# Nanobody mutants against the aniline dioxygenase beta-subunit

The target was the beta-subunit of a bacterial aniline dioxygenase, and the binder was a nanobody. The site posed a mixed chemical problem. Most of it was helical, and oily residues such as L67, I98 and V106 sat among bases (R99, K102, R107) and acids (D64, E65, E72, D103). A binder therefore had to cover greasy patches without stranding charges, and to pair its own charges with the right partners.

Every structure and every outcome on this page was computed, and none was measured in a laboratory. Whether any of these designs really binds is unknown.

Target sequence: MNNNKDLSIKIVDPSAVNLAYYQEIKQYSDYFWNLSNLGEPALDHKINMFLTKEARLLDQQCFDEWLTLFLEDGCYWIPGSMPAASPASEATYEFHDIRRLKDRIVRLQTGFAYSQIPVSKTNRILGAPEVWAVPGSSEGFLVRTSFIVFESRDGKSQVLSGWYGYVIIKDNDELKIKMKQINLNDCLSPQGNNSFFL

Starting nanobody, the first current lead: QVQLVESGGGLVQAGGSLRLSCAASRSISSFNIMGWYRQAPGKQRELVADILRNGNPYYADSVKGRFTIARDNAKNTAYLQMNSLKPEDTAVYYCNAFRSGGSIGSLWGQGTQVTVSS

The predicted pose of the binder on its target:
Amino acid sequence: MNNNKDLSIKIVDPSAVNLAYYQEIKQYSDYFWNLSNLGEPALDHKINMFLTKEARLLDQQCFDEWLTLFLEDGCYWIPGSMPAASPASEATYEFHDIRRLKDRIVRLQTGFAYSQIPVSKTNRILGAPEVWAVPGSSEGFLVRTSFIVFESRDGKSQVLSGWYGYVIIKDNDELKIKMKQINLNDCLSPQGNNSFFL
Amino acid sequence: QVQLVESGGGLVQAGGSLRLSCAASRSISSFNIMGWYRQAPGKQRELVADILRNGNPYYADSVKGRFTIARDNAKNTAYLQMNSLKPEDTAVYYCNAFRSGGSIGSLWGQGTQVTVSS
Repeated sequence: MNNNKDLSIKIVDPSAVNLAYYQEIKQYSDYFWNLSNLGEPALDHKINMFLTKEARLLDQQCFDEWLTLFLEDGCYWIPGSMPAASPASEATYEFHDIRRLKDRIVRLQTGFAYSQIPVSKTNRILGAPEVWAVPGSSEGFLVRTSFIVFESRDGKSQVLSGWYGYVIIKDNDELKIKMKQINLNDCLSPQGNNSFFL
Repeated sequence: QVQLVESGGGLVQAGGSLRLSCAASRSISSFNIMGWYRQAPGKQRELVADILRNGNPYYADSVKGRFTIARDNAKNTAYLQMNSLKPEDTAVYYCNAFRSGGSIGSLWGQGTQVTVSS
């Protein structure tokens, strides 16, 4: 029992996801925390080029195209603990399915036009990715890479760092994101800013 | 190419019902997400409800239990059934559809006025 906290399960979007979905995503996260061997280098350029494309789309604010990299049942997850608790737990900083990501993109785009809010400019640097097969899958890959994101807005700058844990699925000869997990090194404050994506 | 046209708005007394329709000029099965936003004067446009291709809906807290969204891919149409309307629901309602193939991004309808009088 968390003292003085609501014990109810946090359901971010009950109409889009259910308990079985959260359990599936938690299992993917658990794979990253139970790996005992080094992953293979991403010798196939497709993984490297995919991650490079995702980073560039985000840094160029091409958010609509970035969203197309996700499966329809894909998710974006910033856990608040290491190892990550269930996405439904109160420890989660952010958990968005594709519809919540799309709504956040719409709010960002309409907010810029309506209020002329300063735009966040980001540059992201990725480490060399490691790759494993998803257990029991011929088309799923676990992909881990370090990141540094430099963000500047209205004359102020910050640096965020950590590692990404992806589940990437080969879908009709294209790569798609099933899960993007953002594991921040500095978990001292939640990221509540809707001006950019990690 | 694809055009979205809203219909079904109008003036209604509090407690009443309206059904909005959004007709797409082509099959909406190509849209990943379809739904409605609303904008009251002086406020930012806000999500009301959306629905994934597989039929899973989402509702904003302010409309849960009162509004129902559905899509009919055979008719290229999405619907928003709005029951138990309140004056706070007064806004222009915009159909929105997102697609990840062809012309990527959001498509918007022209909007339909919903006015709820006390």

Residues are numbered sequentially along each chain as shown, not by an antibody scheme.

## 1. F98R

Let's talk about F98R: it was predicted to hurt binding to the target badly. In the starting design, F98 in CDR3 lay against the target's D64, L67, T68 and K102. With arginine there, the model could not settle on a placement for the nanobody, so there were no new contacts to read. The likely reason is the loss of a large aromatic side chain that had covered L67 and its neighbours. The starting design remained the current lead.

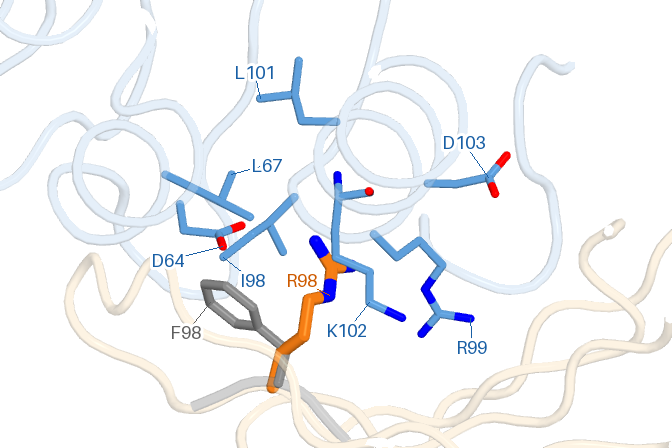
Close-up of F98R laid onto the earlier design's pose, with the old side chain in gray, the new one in orange and target residues D64, L67, I98, R99, L101, K102 and D103 in blue. Only one of the repeated predictions is pictured each time, with dashes for its possible hydrogen bonds; the text goes by what most predictions agree on, which may be fewer bonds.

## 2. N56Q

Computed for N56Q: essentially unaltered binding to the target. N56 sits in CDR2, where its backbone hydrogen-bonded to the target's R99. In the mutant that bond was gone, and the longer Q56 side chain made only faint contact with A16 and R99. The contacts alone would suggest a loss, and they don't explain why none was predicted. The mutation was not carried forward.

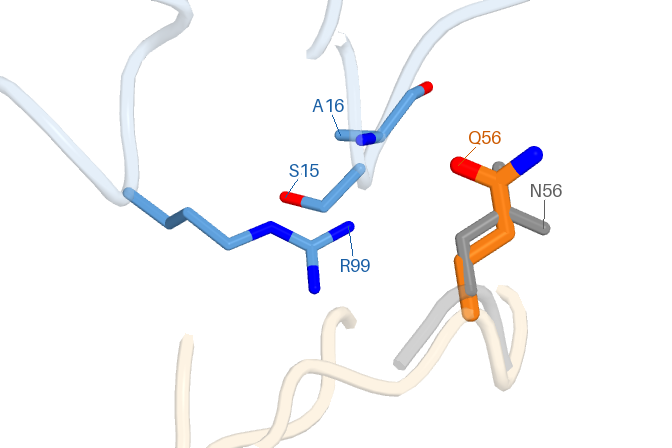
Close-up of N56Q with target residues S15, A16 and R99.

## 3. I33E

Carrying I33E, the binder was expected to attach to the target far less firmly. I33, in CDR1, packed against the target's I98, R99 and K102 in the current lead. Two of those neighbours are basic, so an acid might look welcome, yet the model found no placement it could trust for the mutant. A plausible reading is that glutamate gave up the oily contact with I98 and put a charge in its place. The starting design stayed the lead.

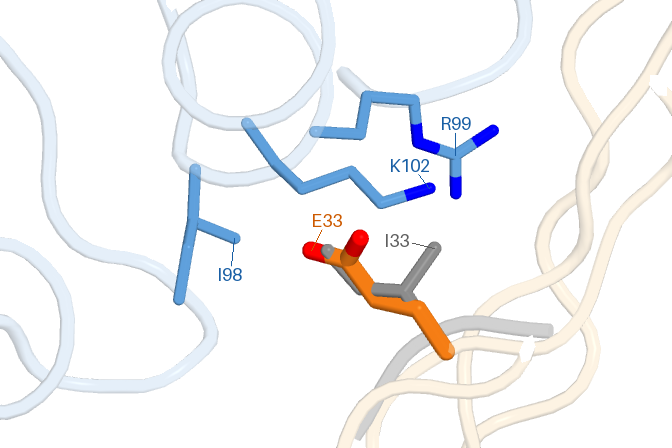
Close-up of I33E laid onto the earlier design's pose, with target residues I98, R99 and K102.

## 4. G105A

From what the model said, G105A likely had almost no effect on binding. G105 lies in CDR3 and only grazed the target's D64. The added methyl group turned that into proper packing on D64, but the nanobody also shifted. N32 came to rest on E72, while I33 lost its contact with I98 and I104 lost its contact with T68. The gains and losses may simply have offset each other. The mutation was dropped.

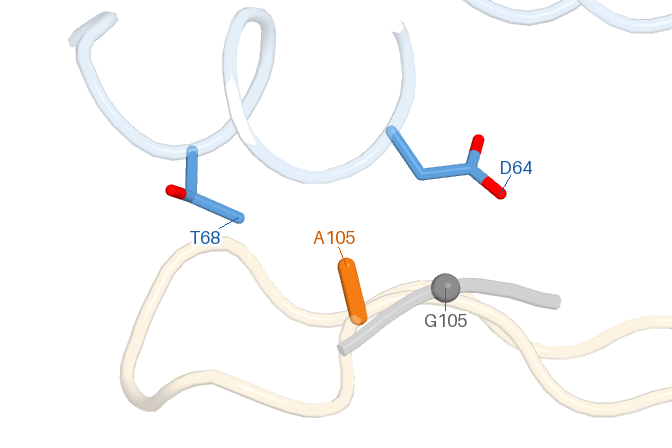
Close-up of G105A with target residues D64 and T68.

## 5. D50G

As a result of D50G, predicted affinity decreased sharply. D50, in CDR2, both packed against the target's R99 and formed a salt bridge with it. Glycine has no side chain to do either, and the model could no longer place the mutant with confidence. Losing the negative charge that answered R99 is the probable cause. The current lead was unchanged.

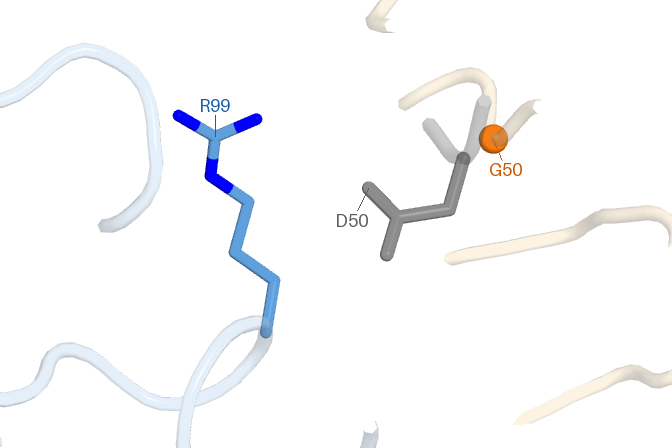
Close-up of D50G with target residue R99.

## 6. I104V

Note: I104V was expected to leave the complex with the target about as strong as before. I104 is a CDR3 residue that packed on the target's D64 and T68. Valine, one carbon shorter, lost D64 and kept only a light touch on T68. Since so much contact went at so little predicted cost, the isoleucine probably contributed little here. The lead still carried I104.

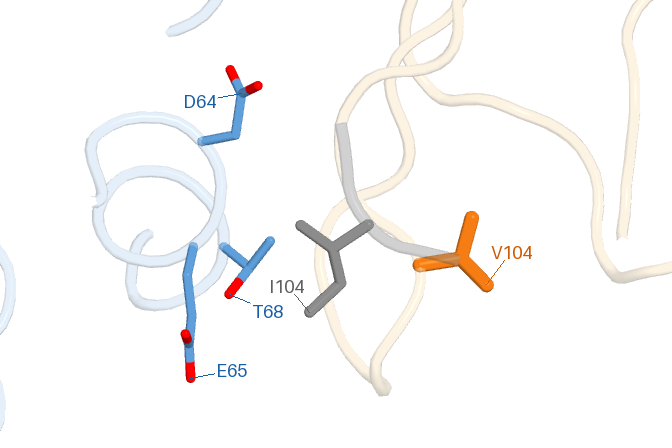
Close-up of I104V with target residues D64, E65 and T68.

## 7. F98T

Let's talk about F98T, which the model predicted would hurt binding to the target severely. The current lead still had F98 packed over D64, L67, T68 and K102 of the target. Threonine is uncharged, so this mutant tested the position without adding a charge, and again no dependable placement emerged. Threonine is probably too small and too polar to replace the ring's cover over L67. F98 was retained.

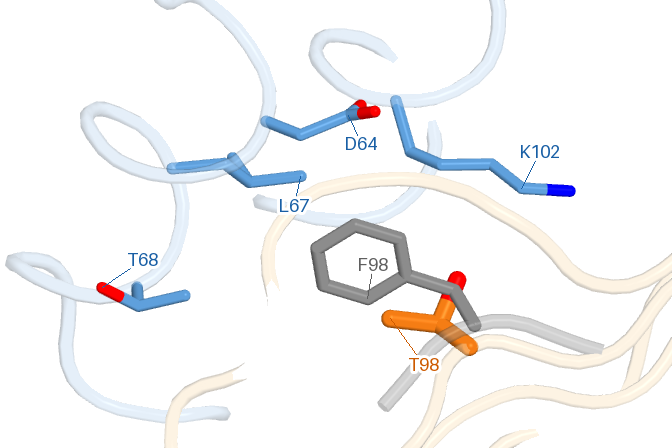
Close-up of F98T laid onto the earlier design's pose, with target residues D64, L67, T68 and K102.

## 8. N56S

Computed for N56S: tighter binding to the target. In the current lead, N56 met the target's R99 only through a backbone hydrogen bond. S56 kept that bond and added a second one from its side chain, while the nanobody settled into a slightly different pose. The extra polar contact with R99 may account for the improvement, although the shift makes this less certain. N56S was carried forward as the new current lead.

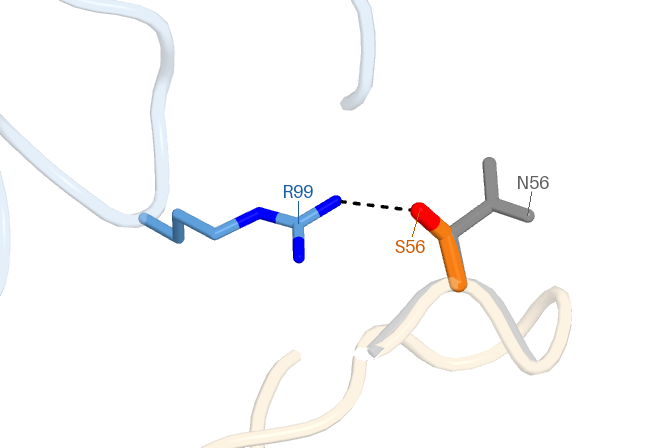
Close-up of N56S with the old binder laid onto the new pose and target residue R99.

## 9. S106R

Carrying S106R, the binder was predicted to attach to the target less firmly. S106, in CDR3, had only brushed the target's D64, K102 and V106. R106 looked far busier: it packed on D64 and V106, formed a salt bridge with D64 and hydrogen-bonded to Q109. Elsewhere, N32 packed on E72 and the backbone of G42 reached Y114. In exchange, the S56 side chain and the P57 backbone lost their hydrogen bonds to R99, and F98 came off D64. The contact list does not settle the matter, but a second positive charge near K102 may have been unwelcome. The N56S design remained the lead.

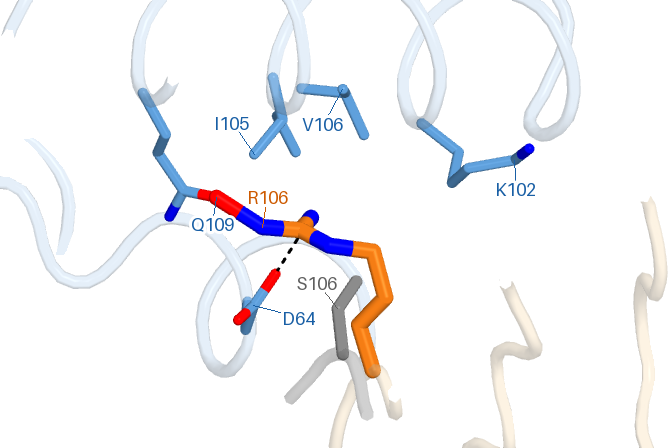
Close-up of S106R with target residues D64, K102, I105, V106 and Q109.

## 10. P57E

From what the model said, P57E likely diminished binding. P57 is in CDR2, and its backbone hydrogen-bonded to the target's R99 in the current lead. The pose moved in the mutant, and the backbone of E57 bonded to S15 instead. The new acid formed no salt bridge with R99, despite having been introduced close to it. Beyond that change of partner, the contacts give no clear reason for the loss. P57 was kept.

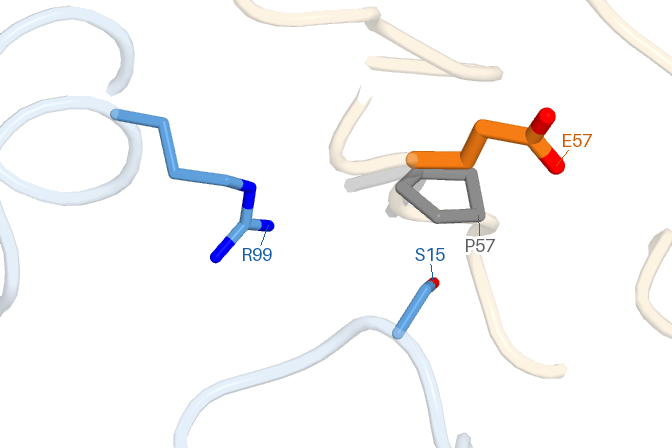
Close-up of P57E with target residues S15 and R99.

## 11. I104P

As a result of I104P, predicted affinity roughly held. I104 packed on the target's D64 and T68 in the current lead, whereas P104 had no lasting contact with the target at all. As the pose shifted, N32 packed on E72 and R45 on T110, while the R99 hydrogen bonds from the S56 side chain and P57 backbone disappeared, as did F98's contact with D64. As with valine, losing the isoleucine's contacts cost little, which suggests that this position is tolerant. The lead did not change.

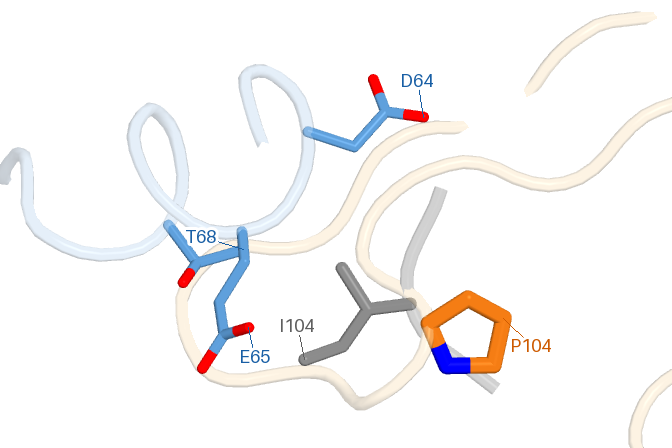
Close-up of I104P with target residues D64, E65 and T68.

## 12. F98D

Note: F98D was expected to weaken the complex with the target drastically. In the current lead, F98 packed on the target's D64, L67 and K102. Aspartate could in principle have paired with K102, but the model again produced no placement worth trusting. Arginine, threonine and aspartate have different charges but all lack an aromatic ring, so the ring itself is probably what the site needs. F98 stayed.

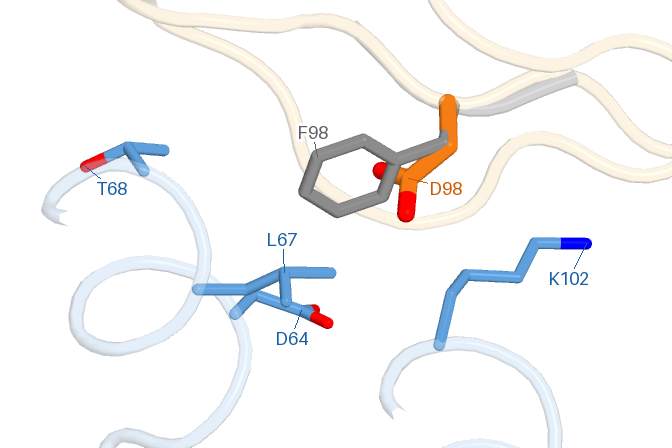
Close-up of F98D laid onto the earlier design's pose, with target residues D64, L67, T68 and K102.

## 13. N32F

Let's talk about N32F: the prediction was that it helps binding to the target. N32, in CDR1, hydrogen-bonded to the target's E72 in the current lead. F32 gave up that bond and packed against E72 and I98 instead. The pose shifted, bringing R45 onto T110, but the S56 side chain and P57 backbone lost their hydrogen bonds to R99, and F98 lost D64. The aromatic ring's new cover over oily I98 may have outweighed those losses. N32F joined N56S in the new current lead.

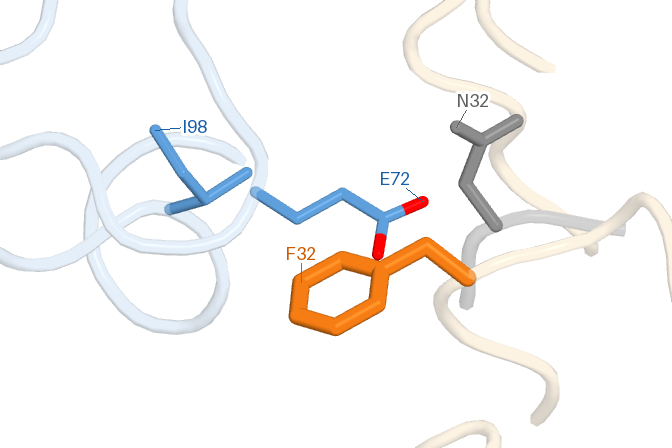
Close-up of N32F with target residues E72 and I98.

## 14. G105P

Computed for G105P: tighter binding to the target. G105 had only skimmed the target's D64 and T68, whereas P105 packed firmly on both. The backbone of G42 also gained a hydrogen bond to Y114. The bulkier, nonpolar proline probably filled space that glycine had left open. Alanine at this position had also gained packing on D64 without a predicted benefit, but it was tried in an earlier lead and came with other losses. G105P was carried forward, making the current lead N32F + N56S + G105P.

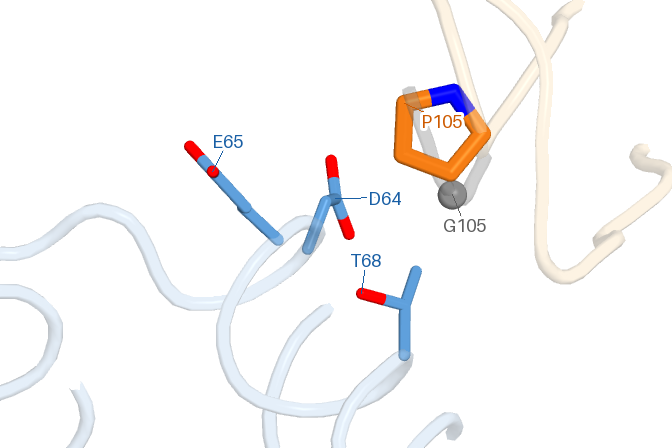
Close-up of G105P with target residues D64, E65 and T68.

## 15. S106N

Carrying S106N, the binder was predicted to attach to the target with about equal firmness. S106 now packed on the target's D64. N106 kept that contact and added a hydrogen bond to the same residue, while S56 gained one to S15. Neither bond brought a predicted gain, and the contacts don't say why. The mutation was not kept.

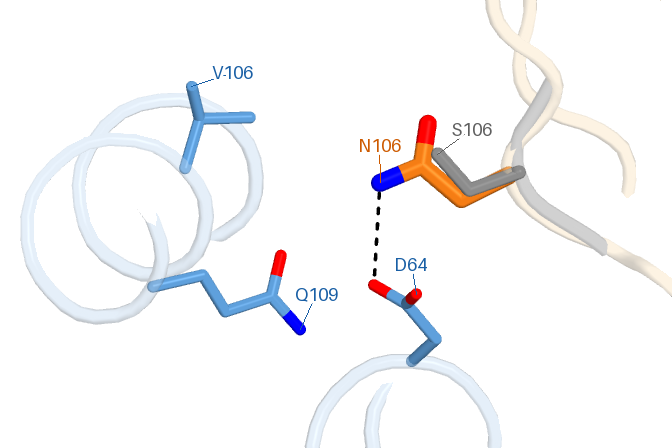
Close-up of S106N with target residues D64, V106 and Q109.

## The final design

The best design overall was N32F + N56S + G105P, predicted to bind far more tightly than the starting nanobody, with a confidently modelled interface.

Final nanobody: QVQLVESGGGLVQAGGSLRLSCAASRSISSFFIMGWYRQAPGKQRELVADILRNGSPYYADSVKGRFTIARDNAKNTAYLQMNSLKPEDTAVYYCNAFRSGGSIPSLWGQGTQVTVSS

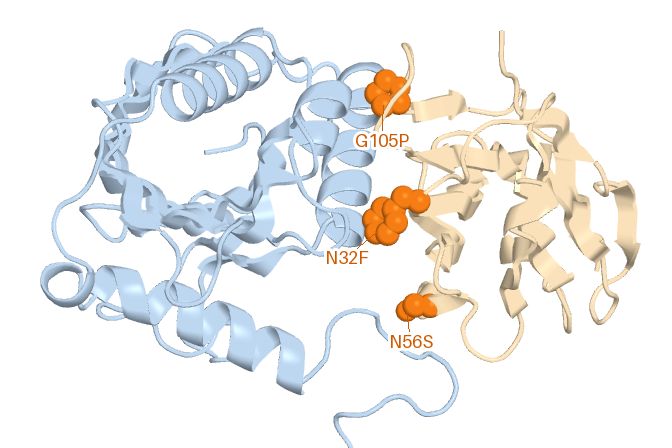
The whole final complex, with the target in pale blue, the binder in pale orange and the side chains that differ from the start as orange spheres.

## What this target wants from a binder

The predictions favor a phenylalanine at position 98, set against the target's L67, T68 and K102. Basic, acidic and small polar replacements all failed there. They also favor an oily residue at 33, near I98 and K102, though glutamate was the only alternative tried. An acid at 50 appears to be needed to answer R99, judging by the one mutant that removed it.

Around that core, an aromatic side chain at 32 was favored for covering I98 beside E72, and proline at 105 for packing on D64 and T68. Serine at 56 was favored over asparagine, while glutamine brought no gain. Its side-chain bond to R99 did not persist in the final design, so that bond cannot be the whole explanation.

Position 104 looked forgiving, since valine and proline there changed little. At 106, asparagine was tolerated but arginine was not, even with a salt bridge to D64. At 57, glutamate was unfavorable. The broader caution is that a new polar or charged contact did not reliably bring a predicted gain, and that charge should not replace the oily contacts at 33 and 98.